# Editing an antibody against a Nitrospirota RNA-binding protein

A phenylalanine in a loop is the only aromatic residue at this site on an RNA-binding protein from Nitrospirota. The rest is mostly strands bearing glutamates, leucines and valines, with a few basic side chains.

Target sequence: MCDLKAYVRKNGSEREELLLESVNQVRSEGDEVILRNLFGEEVRVRGLVREVSLVKSRLVVEQV

Starting antibody Fv: VH: EVKLLESGGGLVQPGGSQKLSCAASGFTFSDSSMSWVRQAPGKGLEWIGEINPDGSTINYTPSLKDKFIISRDNAKNTLYLQMSKVRSEDTALYYCAREISGVIRYWGQGTTLTVSS VL: DIVMTQAAFSNPVTLGTSASISCRSSKSLLDSDGNNYLYWYLQKPGQSPQLLIYQGEIYFSGVPDRFSSSGSGTDFTLRISRVEAEDVGVYYCAQDYELPRTFGGGTKLEIK

Numbering runs sequentially along each chain. Antibody residues are marked heavy or light, and all others belong to the target. Structures and outcomes alike come from computation, not experiment.

## Tyrosine in place of light Ser61

Problem: Is this variant predicted to improve on the starting design?

Solution: No, it is roughly equal. In CDR-L2, the serine hydrogen-bonds to the backbone of target Glu42, whereas tyrosine only grazes that residue. The contacts do not explain why this costs so little. The serine stays.

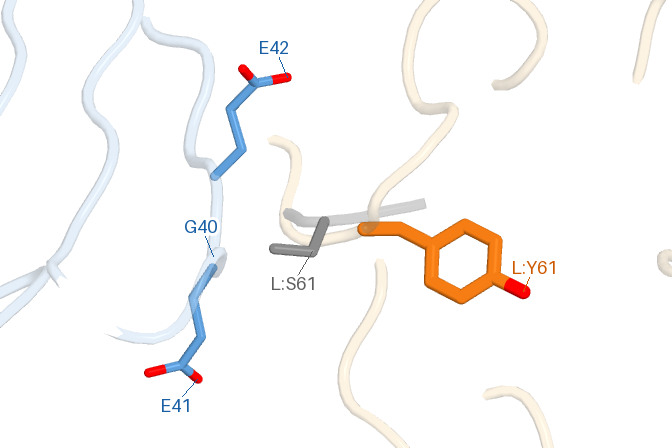
Tyrosine (new, orange) in place of light Ser61 (old, gray), beside target Gly40, Glu41 and Glu42 (blue). In every panel, a dashed line is a polar contact in that particular model; a bond that most other predictions lack is treated as absent in the text.

## Arginine in place of heavy Tyr106, proline in place of light Tyr54

Problem: Is the target modelled as held more firmly than by the running best?

Solution: No, far less firmly. Heavy Tyr106, in CDR-H3, rests against and hydrogen-bonds to Glu41, while light Tyr54, in the framework, hydrogen-bonds to Glu17. The variant has no reliable pose. Arginine could complement a glutamate and proline may distort the framework, but their effects cannot be separated.

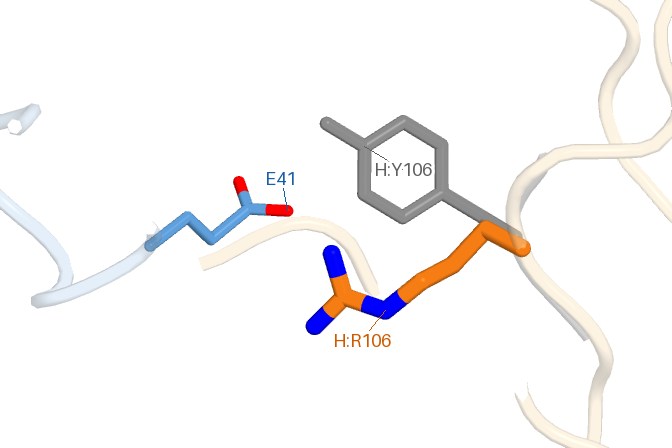
Arginine in place of heavy Tyr106, overlaid on the earlier pose near target Glu41.

## Phenylalanine in place of light Tyr37

Problem: Should this variant be considered a predicted downgrade?

Solution: No, an upgrade. The CDR-L1 tyrosine only brushes Arg15 and Glu17, and phenylalanine makes no lasting contact. Shedding a poorly used hydroxyl may help, though the contacts offer no clear reason. This becomes the running best.

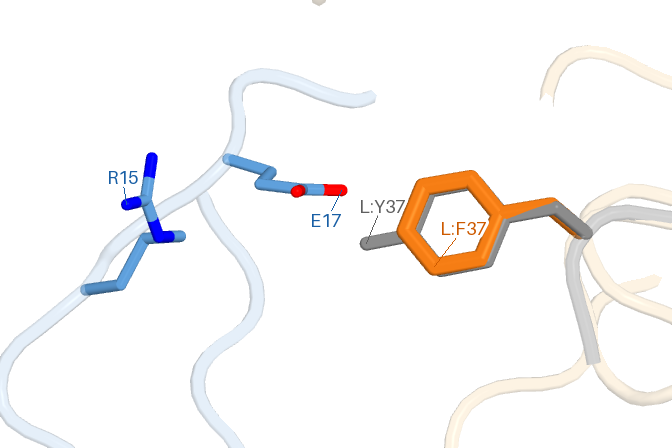
Phenylalanine in place of light Tyr37, near target Arg15 and Glu17.

## Leucines in place of heavy Arg98 and light Phe60

Problem: Would this variant be expected to bind more weakly or more strongly?

Solution: Far more weakly, most likely. Heavy Arg98, in CDR-H3, forms a salt bridge with Glu21, and light Phe60, in CDR-L2, lies against Val43. No dependable pose emerges. Leucine cannot pair with an acid, which suggests a cause, although the lost ring may also matter.

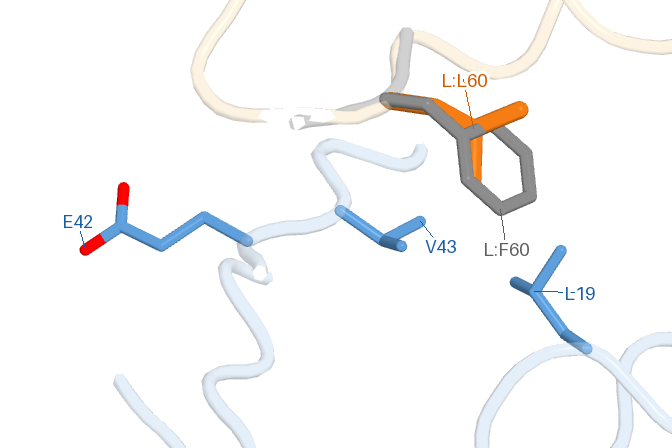
Leucine in place of light Phe60, near target Leu19, Glu42 and Val43.

## Proline in place of light Tyr59

Problem: How does this edit change predicted affinity?

Solution: It probably lowers it sharply. The CDR-L2 tyrosine leans on Arg44, and their backbones hydrogen-bond as neighbouring strands do. With proline the pose is uncertain. Lacking both an aromatic ring and an amide hydrogen, it plausibly spoils packing and pairing together.

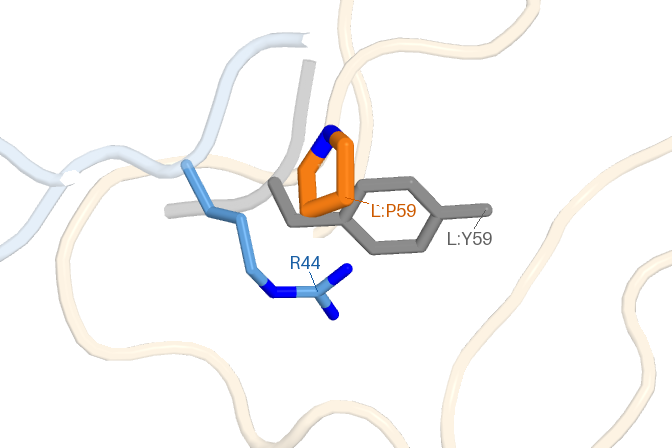
Proline in place of light Tyr59, overlaid on the earlier pose beside target Arg44.

## Isoleucine in place of heavy Ser101, serine in place of light Tyr59

Problem: Are these edits a predicted gain or loss for binding?

Solution: A large loss. Heavy Ser101, in CDR-H3, hydrogen-bonds to the backbone of Leu18, which an isoleucine side chain cannot do. Serine at light 59 could keep the backbone pairing but offers Arg44 little surface. Either edit might explain why the model cannot place the antibody convincingly.

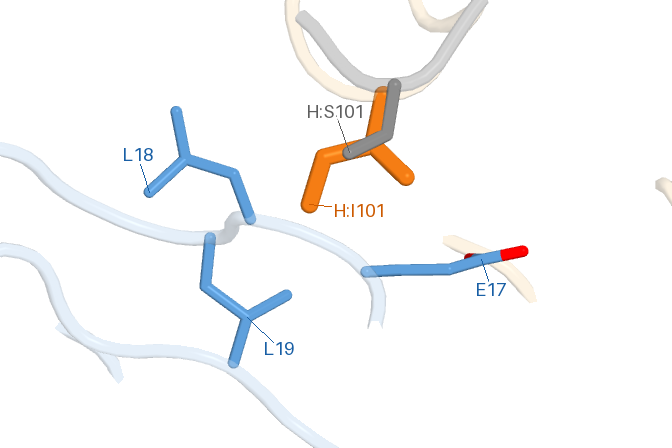
Isoleucine in place of heavy Ser101, overlaid on the earlier pose near target Glu17, Leu18 and Leu19.

## Glutamate in place of heavy Arg105

Problem: Is this variant predicted to improve on the running best?

Solution: No, it is a long step backward. The CDR-H3 arginine forms a salt bridge with Glu41. Reversing its charge presumably turns attraction into repulsion, and no trustworthy pose remains.

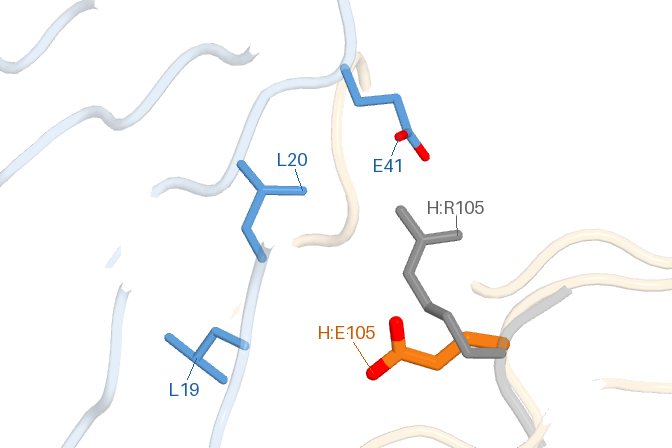
Glutamate in place of heavy Arg105, overlaid on the earlier pose near target Leu19, Leu20 and Glu41.

## Valine in place of heavy Ile104, methionine in place of light Phe60

Problem: Do these edits leave the target more firmly bound in the model?

Solution: Yes, more firmly. Neither residue at heavy 104, in CDR-H3, keeps contact with the target. Methionine only skims Glu42 and Val43, but neighbouring light Ser61 now nestles against Glu41 and Glu42. A flexible side chain may let the loop settle, though neither edit can be credited alone. Both carry forward.

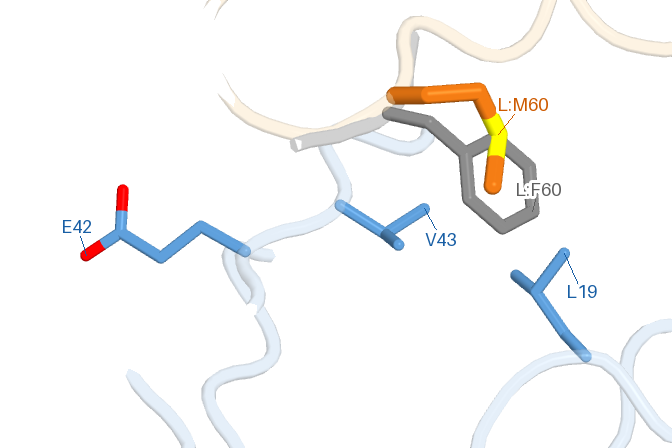
Methionine in place of light Phe60, near target Leu19, Glu42 and Val43.

## Tryptophan in place of heavy Arg98, serine in place of light Asp33

Problem: Does this variant count as a predicted downgrade?

Solution: Yes, a severe one. Heavy Arg98 pairs with Glu21, while light Asp33, in CDR-L1, hydrogen-bonds to Ser13 and pairs with Arg15. Both replacements are neutral, so lost salt bridges could explain why the pose becomes unreliable.

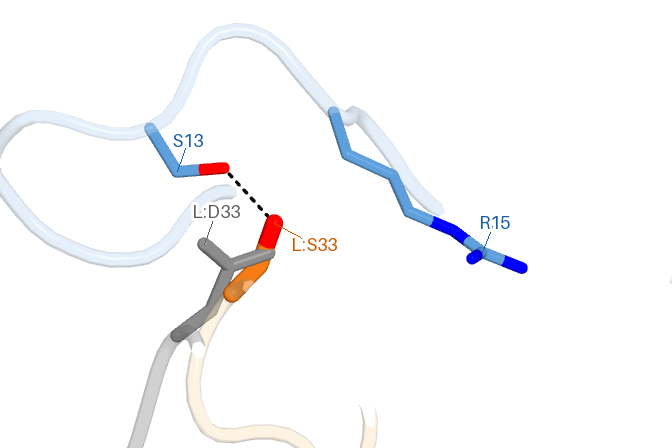
Serine in place of light Asp33, near target Ser13 and Arg15.

## Asparagine in place of heavy Arg98, glutamate in place of light Tyr59

Problem: Is weaker or stronger binding expected?

Solution: Much weaker, most likely. Asparagine lacks the reach and charge that heavy Arg98 offers Glu21. Glutamate might attract Arg44, but it gives up the ring lying against that residue. No credible pose results, and the blame cannot be divided.

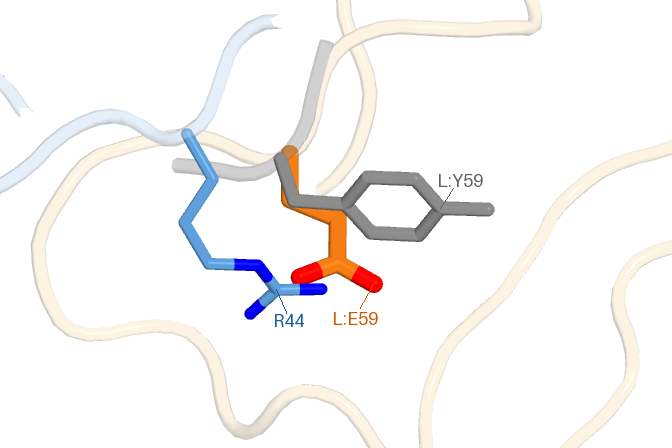
Glutamate in place of light Tyr59, overlaid on the earlier pose beside target Arg44.

## Leucine in place of heavy Ile100, asparagine in place of light Ser61

Problem: What do these edits do to computed affinity?

Solution: They probably raise it. In CDR-H3, leucine covers Leu18 as isoleucine does. Asparagine gives up the serine's packing but keeps the backbone pairing with Glu42, which light Gly62 now joins. Light Met60 settles on Val43 and heavy Ser101 on Glu17, while light Tyr54 and light Gln55 lose hydrogen bonds to Glu17. Longer pairing and closer packing may outweigh those losses. Both edits enter the running best.

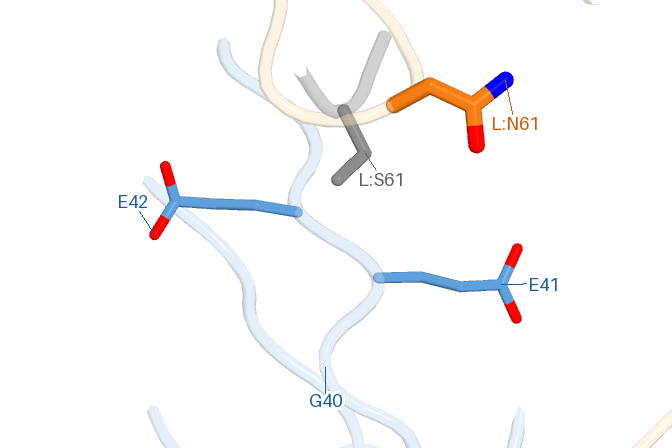
Asparagine in place of light Ser61, beside target Gly40, Glu41 and Glu42.

## Methionine in place of heavy Ser101, glutamate in place of light Ile58

Problem: Would the model call this a gain or a loss for binding?

Solution: A steep loss. Light Ile58, in CDR-L2, sits among Val8, Leu19, Val45 and Gln63, a mostly nonpolar patch where burying a charge should be costly. Methionine also removes the hydroxyl that heavy Ser101 can offer the Leu18 backbone. Either could account for the unresolved pose.

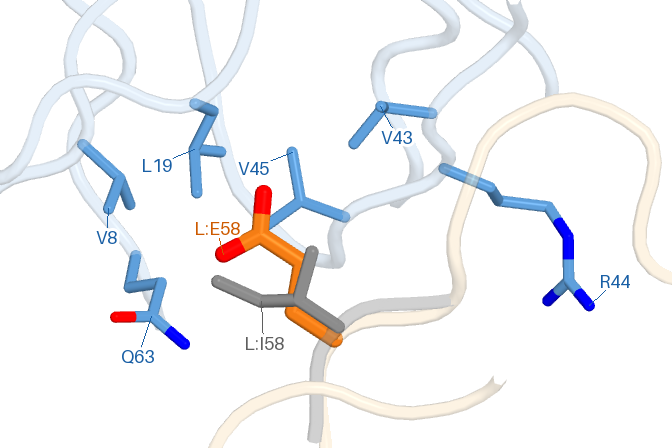
Glutamate in place of light Ile58, overlaid on the earlier pose among target Val8, Leu19, Val45 and Gln63.

## Serine in place of heavy Tyr106, leucine in place of light Ile58

Problem: Is an improvement on the running best predicted?

Solution: No, a major step backward, with no reliable pose. Serine is probably too short to reproduce the tyrosine's packing and hydrogen bond with Glu41. Leucine stays nonpolar but branches differently, and may fit the patch around Val8 less well. This pair cannot show whether leucine alone is tolerated.

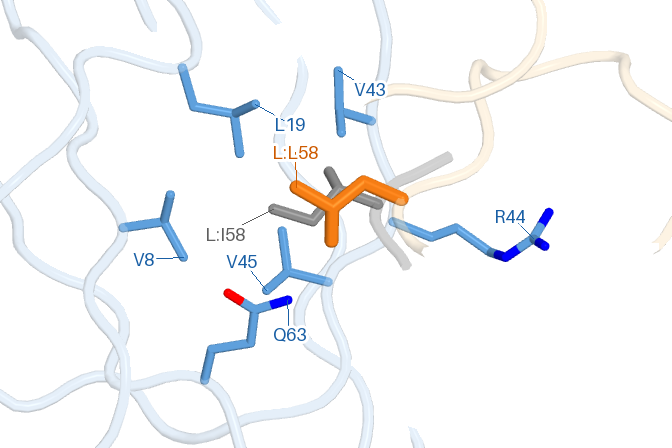
Leucine in place of light Ile58, among target Val8, Leu19, Val45 and Gln63.

## Lysine in place of heavy Arg105, glutamate in place of heavy Tyr106

Problem: Is the target predicted to be gripped more firmly?

Solution: No, less firmly. In the running best, heavy Arg105 now hydrogen-bonds to the backbone of Leu19. Lysine instead forms a salt bridge with Glu41, and heavy Leu100 gains contact with Leu19. However, the new glutamate puts negative charge close to Glu41 where the tyrosine offers a hydrogen bond, which plausibly offsets those gains.

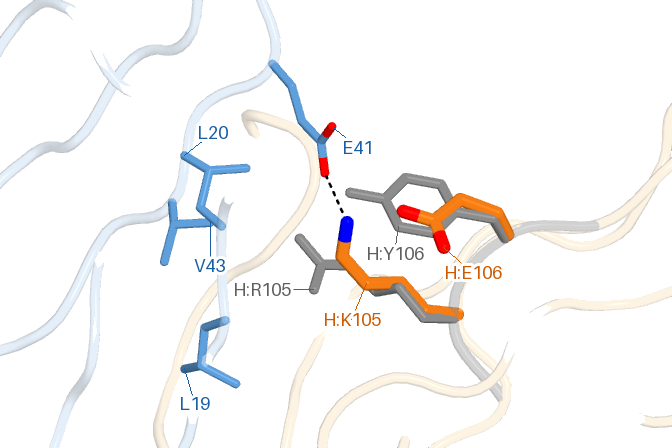
Lysine and glutamate in place of heavy Arg105 and Tyr106, near target Leu19, Leu20, Glu41 and Val43.

## Tryptophan in place of light Glu57

Problem: Is this variant a downgrade in the predictions?

Solution: Yes, a large one. The CDR-L2 glutamate forms a salt bridge with Lys10. Tryptophan instead spreads over Val8, Val45, Arg46 and Gln63 and pairs with the Arg46 backbone. Elsewhere, light Asp31 loses its salt bridge with Arg15, light Tyr54 leaves Leu19, and heavy Ser101 stops packing against Glu17. The new surface apparently cannot repay the lost charge pairs and disturbed fit.

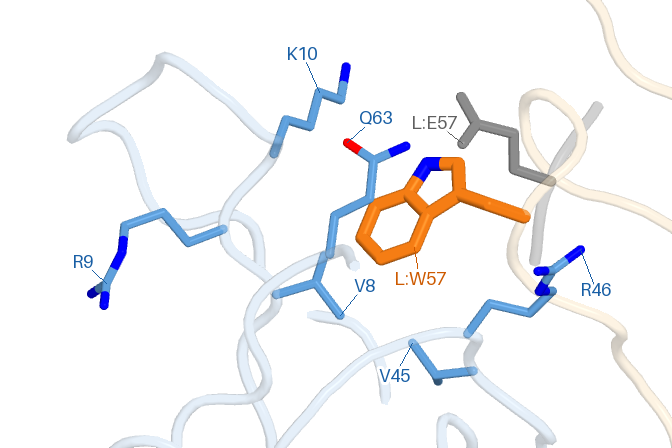
Tryptophan in place of light Glu57, near target Val8, Lys10, Val45, Arg46 and Gln63.

## The resulting design

The best design overall carries heavy Leu100 and Val104 with light Phe37, Met60 and Asn61. It is predicted to be far better than the start, and its interface is modelled with confidence.

Final sequence: VH: EVKLLESGGGLVQPGGSQKLSCAASGFTFSDSSMSWVRQAPGKGLEWIGEINPDGSTINYTPSLKDKFIISRDNAKNTLYLQMSKVRSEDTALYYCARELSGVVRYWGQGTTLTVSS VL: DIVMTQAAFSNPVTLGTSASISCRSSKSLLDSDGNNFLYWYLQKPGQSPQLLIYQGEIYMNGVPDRFSSSGSGTDFTLRISRVEAEDVGVYYCAQDYELPRTFGGGTKLEIK

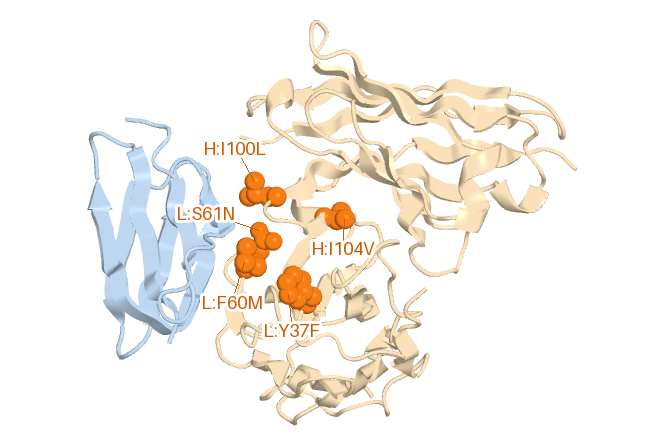
The final complex, with the target pale blue, the antibody pale orange and the changed side chains as orange spheres.

## What this target wants

The predictions favor a light-chain segment, from Tyr59 to Val63, that pairs with the target backbone at Glu42 and Arg44. They favor nonpolar side chains alongside it, with light Ile58 against Val8, Leu19 and Val45, light Met60 on Val43, and heavy Leu100 on Leu18. The ring of light Tyr59 covers Arg44, while light 61 accepts varied side chains.

Around this core, the favored design matches charges: heavy Arg98 with Glu21, light Glu57 with Lys10, and light Asp31 and Asp33 with Arg15. Hydrogen-bond donors complete it, with heavy Ser101 and Arg105 reaching the backbones of Leu18 and Leu19, and heavy Tyr106 reaching Glu41.

Single edits argue against proline at light 59, an acid at heavy 105, and trading light Glu57 for aromatic bulk. Paired edits suggest, less surely, avoiding neutral residues at heavy 98, charge at light 58, and replacement of heavy Ser101 or Tyr106. The predicted gains come from modest edits that leave these anchors in place.